# Reading a minibinder's interface with a bacterial lipocalin

The starting design is a 63-residue, three-helix minibinder set against a bacterial lipocalin domain protein.

Target: MIELLDGINLEKYMGTWLEMARKPAFFQKTCKSAKAEYELEYEGSMPIIKVKNICTKENGEISQANGKARVKSPRALAVKFSIFMNIFNKPNYEIVYIDTNYQISIVGSPDKKYLWILSREILVKEQINSLLEIAKQRGFDTSDVIFDEY

Starting binder: SIFDDLLEYLEALKKQNPILKKIGDDFIKQVLKAKELGDYELGEEIKERISDTVDDYYMKKLA

Co-folded model of the target and the binder:
Amino acid sequence: MIELLDGINLEKYMGTWLEMARKPAFFQKTCKSAKAEYELEYEGSMPIIKVKNICTKENGEISQANGKARVKSPRALAVKFSIFMNIFNKPNYEIVYIDTNYQISIVGSPDKKYLWILSREILVKEQINSLLEIAKQRGFDTSDVIFDEY
Amino acid sequence: SIFDDLLEYLEALKKQNPILKKIGDDFIKQVLKAKELGDYELGEEIKERISDTVDDYYMKKLA
């Protein structure tokens, strides 16, 4: 059973994740809302995750970034959106929290600079705040979080 | 050497777009200075800063 380690079931993690909230990034992002689409592929027996990140801007424009991710540990991926990115293949995507039904996820970087609250469906603010409290208890600074608008 | 590897990477990086060109040009100056001084410890520090800066750029999922 390839997904029954002390980690994430990759097949259940695939599909669409809506961004509910995020920490701001160094180069100002203009996204009003964002979502990620993950698809599992294989190179031989090695799982590869196709990543498509979709941004809806304030003016309604849609932008997209395509990348690939590789598994580095039971709860961590190494994501690349470019051959220039993450050239040392370090884990940069850690699943900090995942519910038993794979409906809600908290993702962060190991240095805690980046944080995303992800959900299969749009959440009400109270739910997002409860998830941010979990992130805070896990060591993330949540004082500067940006909430997506749907 | 670390310096030559970094310069090769940066020259390729700056060809990607105007933002990455500006980032690349700025770091090339720093790498050349460290190379001139033979300061390998500074070279390693610059390497980490390059990696962090480039990774931050791509983590924004550019439009």
């Amino acid at each position: 059973m390839i997904e029954l380690l002390d980690g994430i079931n990759l097949e259940k993690y695939m599909g669409t994740w809506l961004e509910m909230a995020r920490k701001p990034a160094f180069f100002q992002k203009t996204c009003k809302s964002a979502k990620a689409e993950y698809e599992l592929e294989y190179e031989g027996s090695m799982p590869i995750i196709k990543v498509k990140n979709i941004c809806t801007k304030e003016n309604g424009e849609i932008s997209q970034a395509n990348g690939k991710a590789r598994v580095k540990s039971p709860r961590a991926l190494a994501v690349k959106f470019s051959i220039f990115m993450n050239i040392f293949n370090k884990p940069n995507y850690e699943i900090v929290y995942i519910d038993t039904n794979y409906q809600i996820s908290i993702v962060g970087s190991p240095d805690k600079k980046y944080l995303w609250i992800l959900s299969r469906e749009i959440l009400v603010k109270e739910q997002i705040n409860s998830l941010l409290e979990i992130a805070k208890q896990r060591g993330f600074d949540t004082s500067d979080v940006i909430f997506d608008e749907y | 050497s670390i310096f030559d590897d970094l310069l090769e990477y940066l020259e390729a990086l700056k060809k990607q777009n105007p933002i990455l060109k500006k980032i690349g040009d700025d770091f090339i100056k720093q790498v050349l200075k460290a190379k001139e001084l033979g300061d390998y410890e500074l070279g390693e520090e610059i390497k980490e800063r390059i990696s962090d800066t480039v990774d931050d750029y791509y983590m924004k999922k550019l439009a």

Binder helix 1 rests on the target's Phe84 and Ile87, and helix 2 touches the target's Phe27. Helix 3 runs along target loops bearing Phe27, Ser82 to Phe88, Lys113 and Tyr114, and reaches strand residues such as Trp116. A short tail follows.

All structures and binding changes here are computed predictions, not laboratory measurements. Each candidate substitutes binder residues in the baseline, the best design so far.

## Candidate 1

Problem: Asp55 in helix 3 hydrogen-bonds to the backbone of target Asn86. What follows from Asp55 to Glu?

Solution: The substitution is predicted to be damaging, and the binder cannot be placed reliably. Glutamate keeps the charge, but its extra carbon probably overshoots the backbone partner.

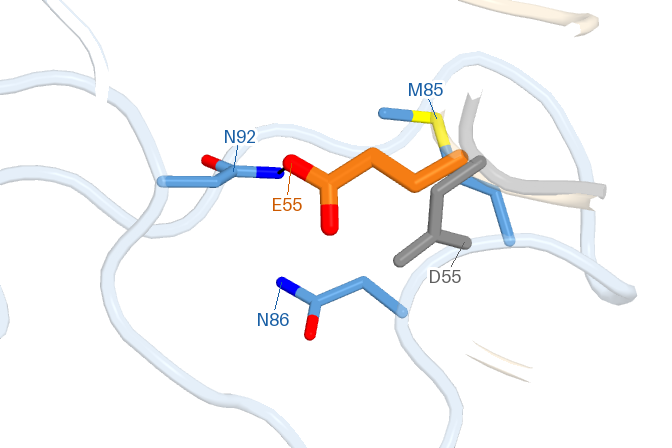
Asp55 to Glu near target Met85, Asn86 and Asn92, with the old side chain gray, the new orange and target residues blue. Here and below, any dashes link polar atoms that lie close in one sampled model; the text goes by what most predictions agree on, which may be fewer bonds.

## Candidate 2

Problem: Lys47 lies against target Phe88, while Leu62 in the tail has no consistent partner. How do Lys47 to Gly and Leu62 to Ile fare together?

Solution: Predicted affinity holds level. Gly47 loses its contact, while Ile62 meets target Val79, Phe81, Asn92, Tyr93 and Trp116 and makes a backbone hydrogen bond to Asn53. Loss and gain may cancel.

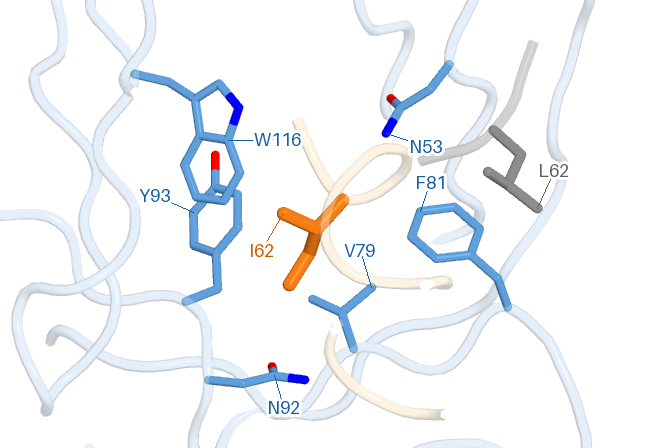
Leu62 to Ile near target Val79, Phe81 and Trp116, with the old binder overlaid on the new pose.

## Candidate 3

Problem: Tyr9 touches target Phe84 and Ile87 and hydrogen-bonds to the Phe84 backbone. What does Tyr9 to Phe do?

Solution: It is predicted to be tolerated. The ring keeps both neighbors without the hydrogen bond, suggesting the hydroxyl contributes little.

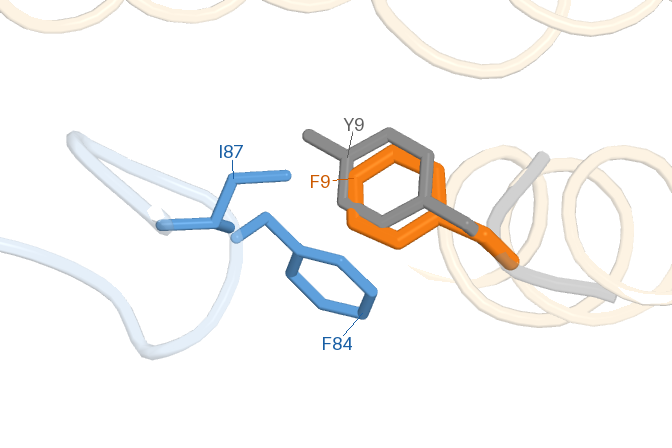
Tyr9 to Phe beside target Phe84 and Ile87.

## Candidate 4

Problem: Tyr58 rests on target Ser82 and Met85, hydrogen-bonding to the serine. How does Tyr58 to Asp compare?

Solution: Computed binding goes down, and the pose becomes uncertain. A short, charged side chain probably cannot cover the nonpolar surface that the ring does.

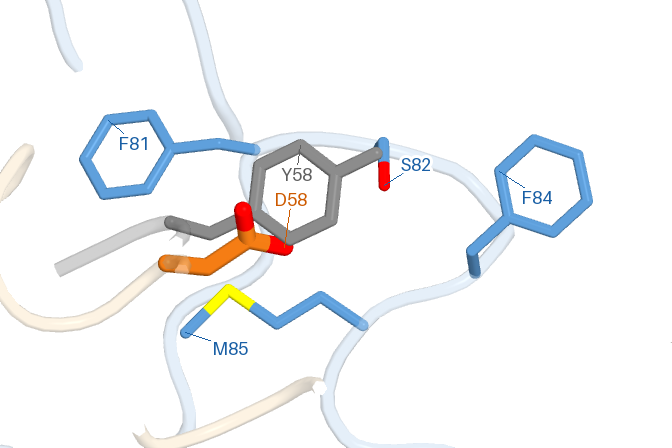
Tyr58 to Asp near target Phe81, Ser82, Phe84 and Met85.

## Candidate 5

Problem: Tyr9 offers target Phe84 and Ile87 a ring, and the Phe84 backbone a hydroxyl. What about Tyr9 to Gln?

Solution: The modelled interface deteriorates, leaving no dependable pose. Glutamine can hydrogen-bond but lacks the ring that phenylalanine retains, so nonpolar contact seems to matter more here.

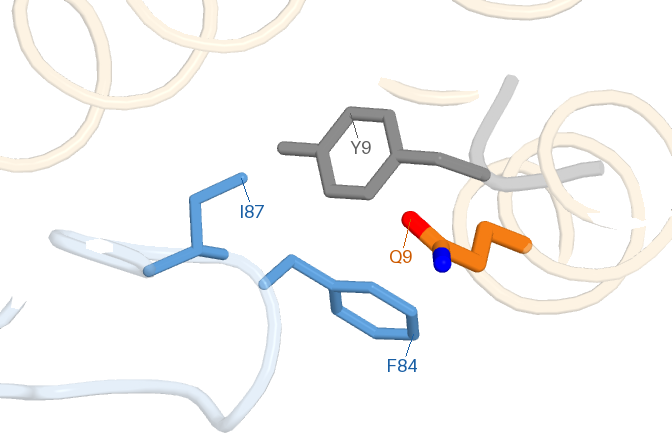
Tyr9 to Gln beside target Phe84 and Ile87.

## Candidate 6

Problem: Ser51 grazes target Phe88, and Met59 nestles against target Met85, Tyr114 and Trp116. What comes of Ser51 to Ala with Met59 to Arg?

Solution: The pair comes out behind in the prediction, with its placement unresolved. Putting a charge among hydrophobic residues is the likelier cause, although neither substitution is tested alone.

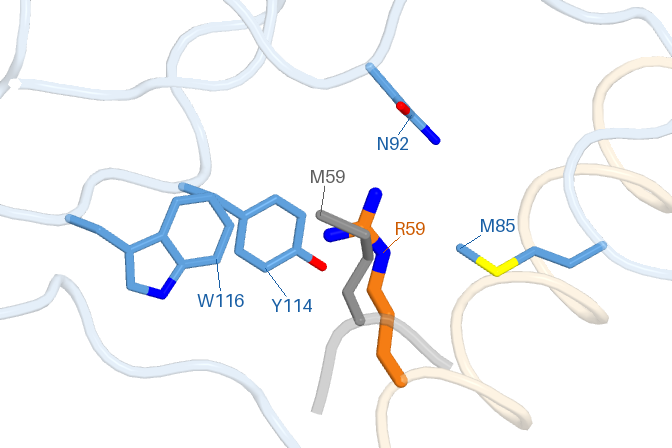
Met59 to Arg near target Met85, Asn92, Tyr114 and Trp116.

## Candidate 7

Problem: Gln16 in helix 1 leans on target Phe84. What is the effect of Gln16 to Val?

Solution: Computed binding stays about the same. Valine also reaches the ring, so the contact apparently needs no amide.

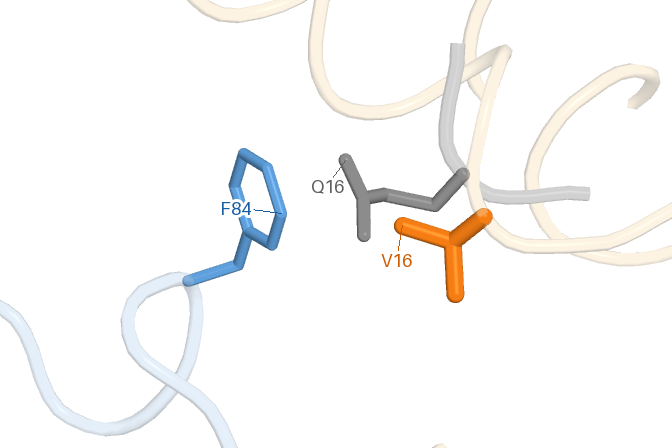
Gln16 to Val beside target Phe84.

## Candidate 8

Problem: Tyr58 covers target Ser82 and Met85 and hydrogen-bonds to Ser82. How does Tyr58 to Phe fare?

Solution: The modelled interface holds steady. Phenylalanine touches both residues without the hydrogen bond. Set beside the aspartate result, this points to the ring as the useful part.

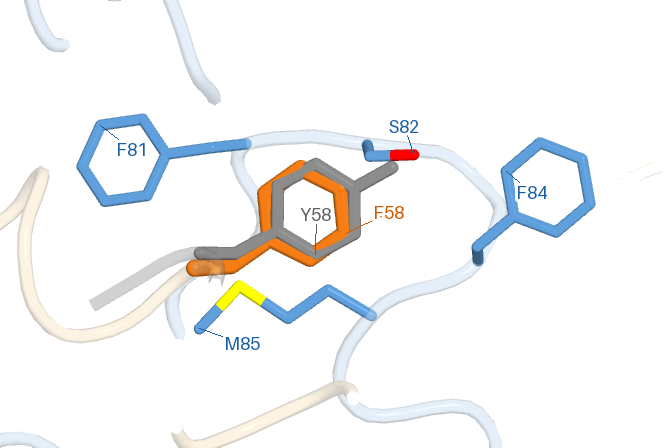
Tyr58 to Phe near target Phe81, Ser82, Phe84 and Met85.

## Candidate 9

Problem: Val54 meets target Phe84 from helix 3. What happens with Val54 to Arg?

Solution: Predicted affinity falls sharply, and no trustworthy pose emerges. Long, charged arginine probably disrupts the close nonpolar fit around the target's ring.

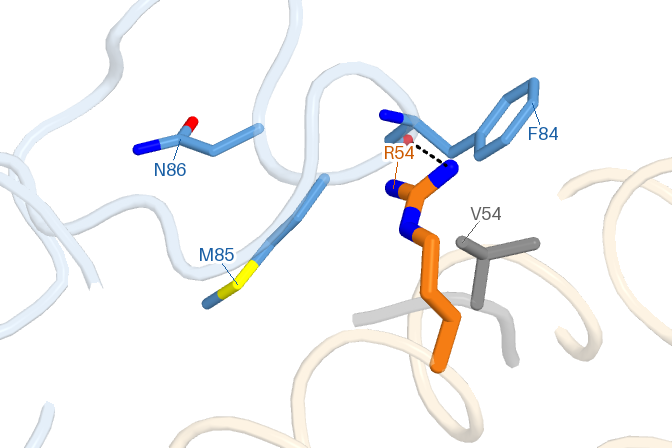
Val54 to Arg near target Phe84, Met85 and Asn86.

## Candidate 10

Problem: Leu13 and Gln16 both contact target Phe84. What results from Leu13 to Val with Gln16 to Trp?

Solution: The combination is predicted to be damaging, and the binding arrangement is unclear. Val13 may leave a gap, or Trp16 may crowd a place where valine fits. The pairing leaves the cause open.

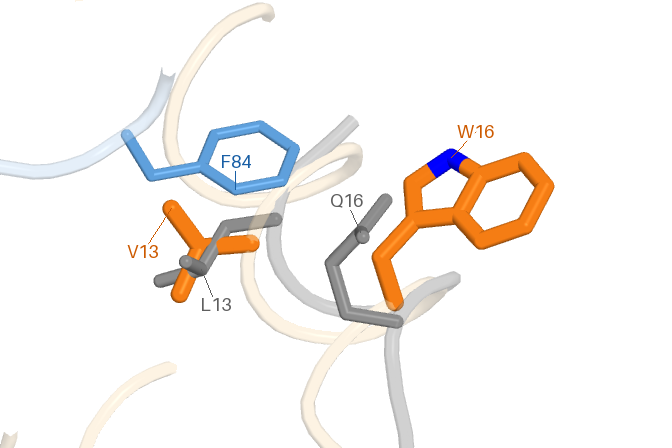
Leu13 to Val and Gln16 to Trp around target Phe84.

## Candidate 11

Problem: Lys60, late in helix 3, lies against target Phe27. What does Lys60 to Gln do?

Solution: It is predicted to be advantageous and becomes the baseline. Gln60 only brushes target Ala25, Phe27, Gln28 and Lys29, but binder Leu62 gains a backbone hydrogen bond to target Trp116. Removing a positive charge near Lys29 may help the tail settle.

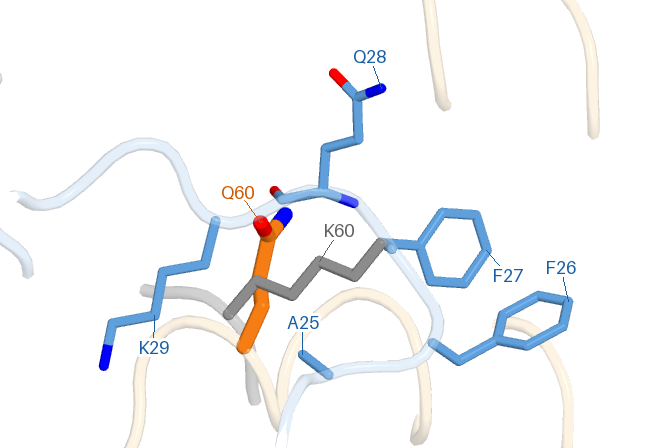
Lys60 to Gln beside target Ala25 through Lys29.

## Candidate 12

Problem: Lys47 now only skims target Phe88, and terminal Ala63 makes a backbone hydrogen bond to target Tyr38. What follows from Lys47 to Trp with Ala63 to Met?

Solution: Predicted affinity is essentially unchanged. Trp47 settles on Phe88, while Met63 keeps the hydrogen bond and reaches target Glu19, Ala34, Lys35, Ala36 and Trp116. The contacts do not explain the lack of gain.

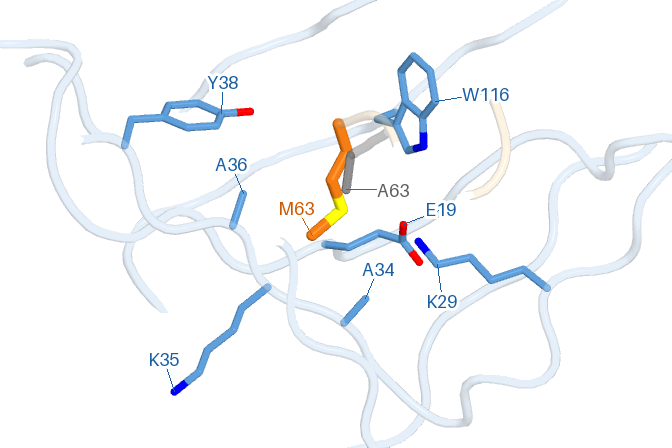
Ala63 to Met near target Glu19, Ala36, Tyr38 and Trp116.

## Candidate 13

Problem: Ala63 has its backbone hydrogen bond to target Tyr38. How does Ala63 to Val compare?

Solution: It comes out level in the prediction. Valine exchanges that bond for contact with target Trp116. As with methionine, extra bulk here seems to offer little.

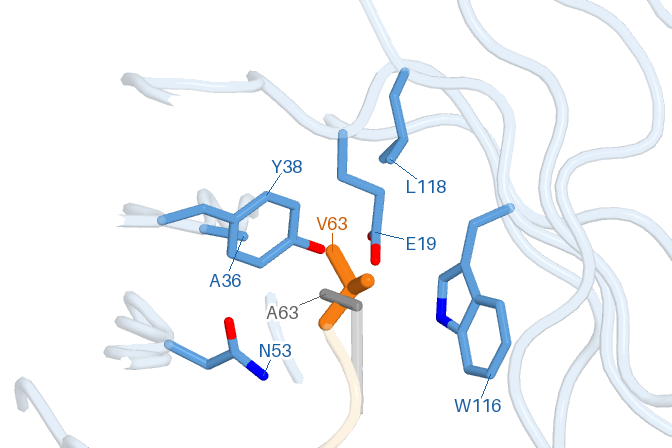
Ala63 to Val near target Tyr38, Trp116 and Leu118.

## Candidate 14

Problem: Leu62 now sits among target Val79, Phe81 and Trp116, with a backbone hydrogen bond to the last. What about Leu62 to Met?

Solution: Computed binding goes up, and this becomes the baseline. Met62 keeps those contacts, adding target Tyr93 and a backbone hydrogen bond to target Lys29, while binder Met59 loses touch with target Asn92. Isoleucine also reaches Tyr93 in candidate 2 without a net gain, so methionine's flexible, unbranched chain may simply fit this pocket better.

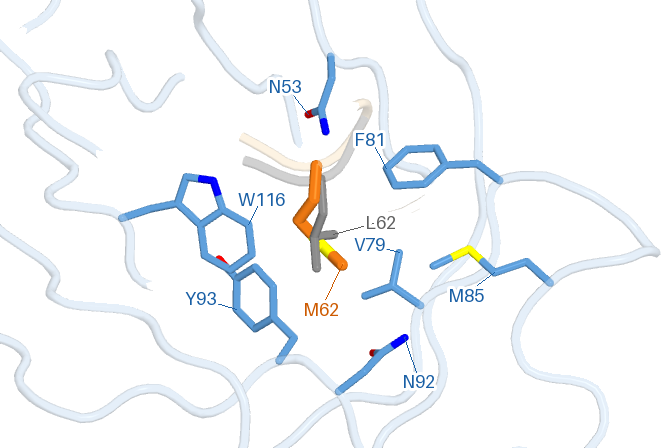
Leu62 to Met among target Val79, Phe81, Tyr93 and Trp116.

## Candidate 15

Problem: Glu48 in helix 3 has no regular target contact. What is the effect of Glu48 to Arg?

Solution: The charge reversal is predicted to be tolerated. Arginine finds no lasting partner either, which probably explains the indifference.

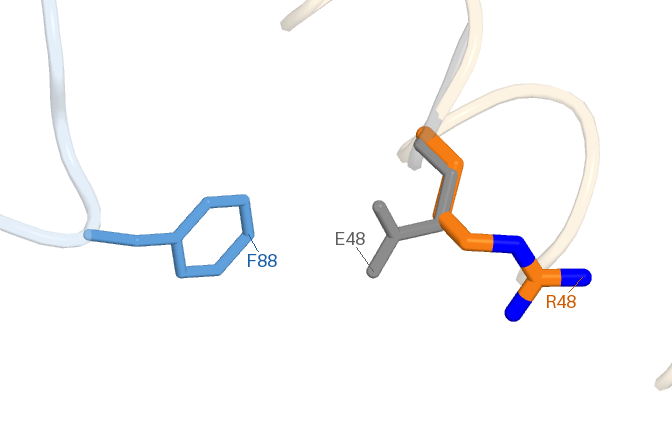
Glu48 to Arg near target Phe88.

## Candidate 16

Problem: Ile23 in helix 2 presses on target Phe27. How does Ile23 to Leu fare?

Solution: The modelled interface deteriorates greatly. Leucine hardly reaches the ring. The two side chains are isomers, so the position of the branch appears to decide the fit.

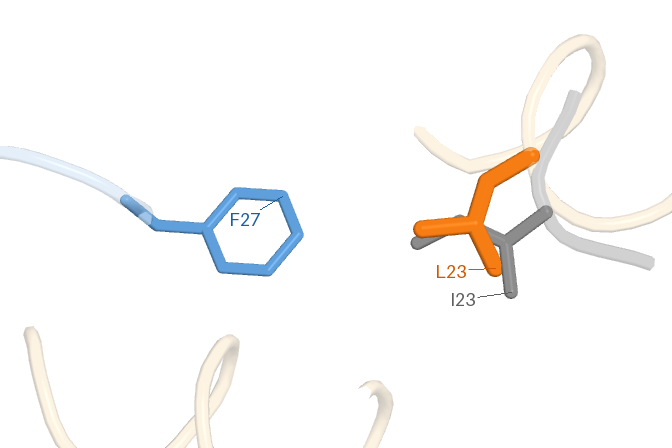
Ile23 to Leu beside target Phe27.

## Candidate 17

Problem: Val54 sits against target Phe84. What comes of Val54 to Glu?

Solution: It comes out far behind in the prediction, without a reliable pose. Glutamate and arginine are opposite in charge but both longer and more polar than valine, suggesting that the site needs something compact and nonpolar.

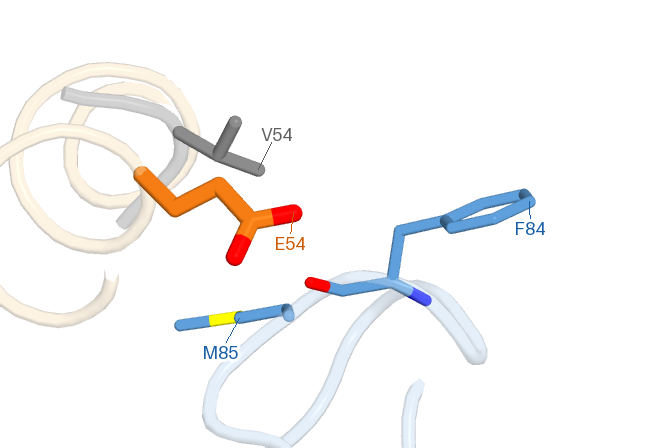
Val54 to Glu near target Phe84 and Met85.

## Candidate 18

Problem: Ile46 has no persistent target partner. Lys61 touches target Ala65 and Phe81 and makes a backbone hydrogen bond to target Asn53. What results from Ile46 to Val with Lys61 to Tyr?

Solution: Predicted affinity rises, and both substitutions enter the baseline. Val46 remains out of contact, and Tyr61 keeps the lysine's partners. A ring may suit that nonpolar patch better, but neither substitution is tested separately.

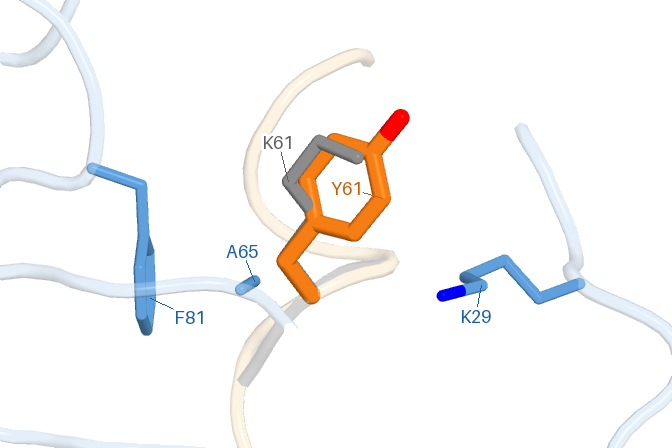
Lys61 to Tyr near target Lys29, Ala65 and Phe81.

## Candidate 19

Problem: Asp26 in helix 2 makes no sustained target contact. What does Asp26 to Tyr do?

Solution: Computed binding barely moves. Tyrosine also stays clear of the target, so its ring presumably has nothing to engage.

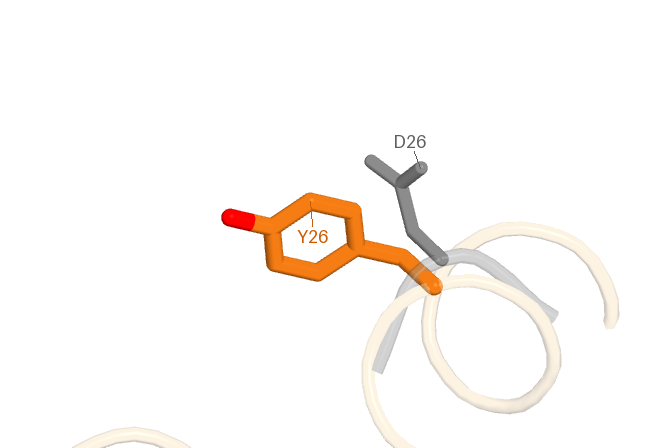
Asp26 to Tyr, with no target residue close enough to draw.

## The resulting design and what the target favors

The best design is candidate 18, carrying Ile46 to Val, Lys60 to Gln, Lys61 to Tyr and Leu62 to Met. It comes out far ahead of the start in the prediction, with a confidently modelled interface.

Final binder: SIFDDLLEYLEALKKQNPILKKIGDDFIKQVLKAKELGDYELGEEVKERISDTVDDYYMQYMA

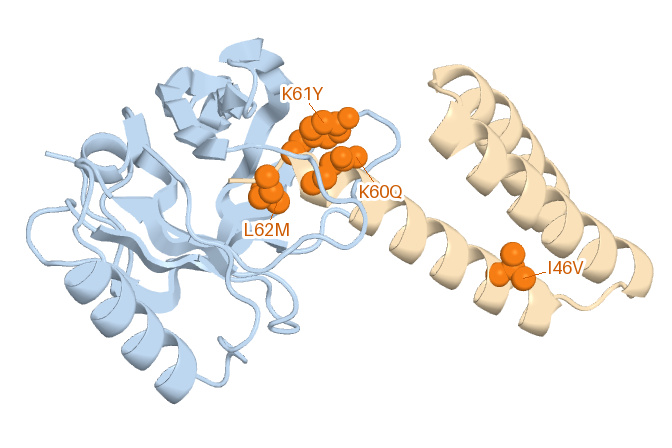
The final complex, with the target pale blue, the binder pale orange and side chains that differ from the start as orange spheres.

The predictions favor close nonpolar fits around the target's aromatic loop residues. Target Phe84 is surrounded by binder positions 9, 12, 13, 16 and 54, with a ring preferred at 9 and compact valine at 54. Target Phe27 favors isoleucine at binder position 23, and target Ser82 and Met85 favor a ring at 58. The hydroxyls at 9 and 58 appear optional.

Among polar contacts, the predictions favor short Asp55 for the backbone of target Asn86. Binder Asp56 keeps its salt bridge to target Lys113 and hydrogen bond to Tyr114, though it is never varied.

The predicted gains cluster at the binder's C-terminal end: neutral glutamine at 60, methionine at 62 in the pocket by target Phe81 and Trp116, and probably tyrosine at 61. The substitutions tried at 26, 47, 48 and 63 make little net difference.

The predictions argue against charge at 54, 58 and probably 59, glutamine at 9, and Val13 combined with Trp16. They also discourage the seemingly conservative glutamate at 55 and leucine at 23, where exact length and shape appear to matter.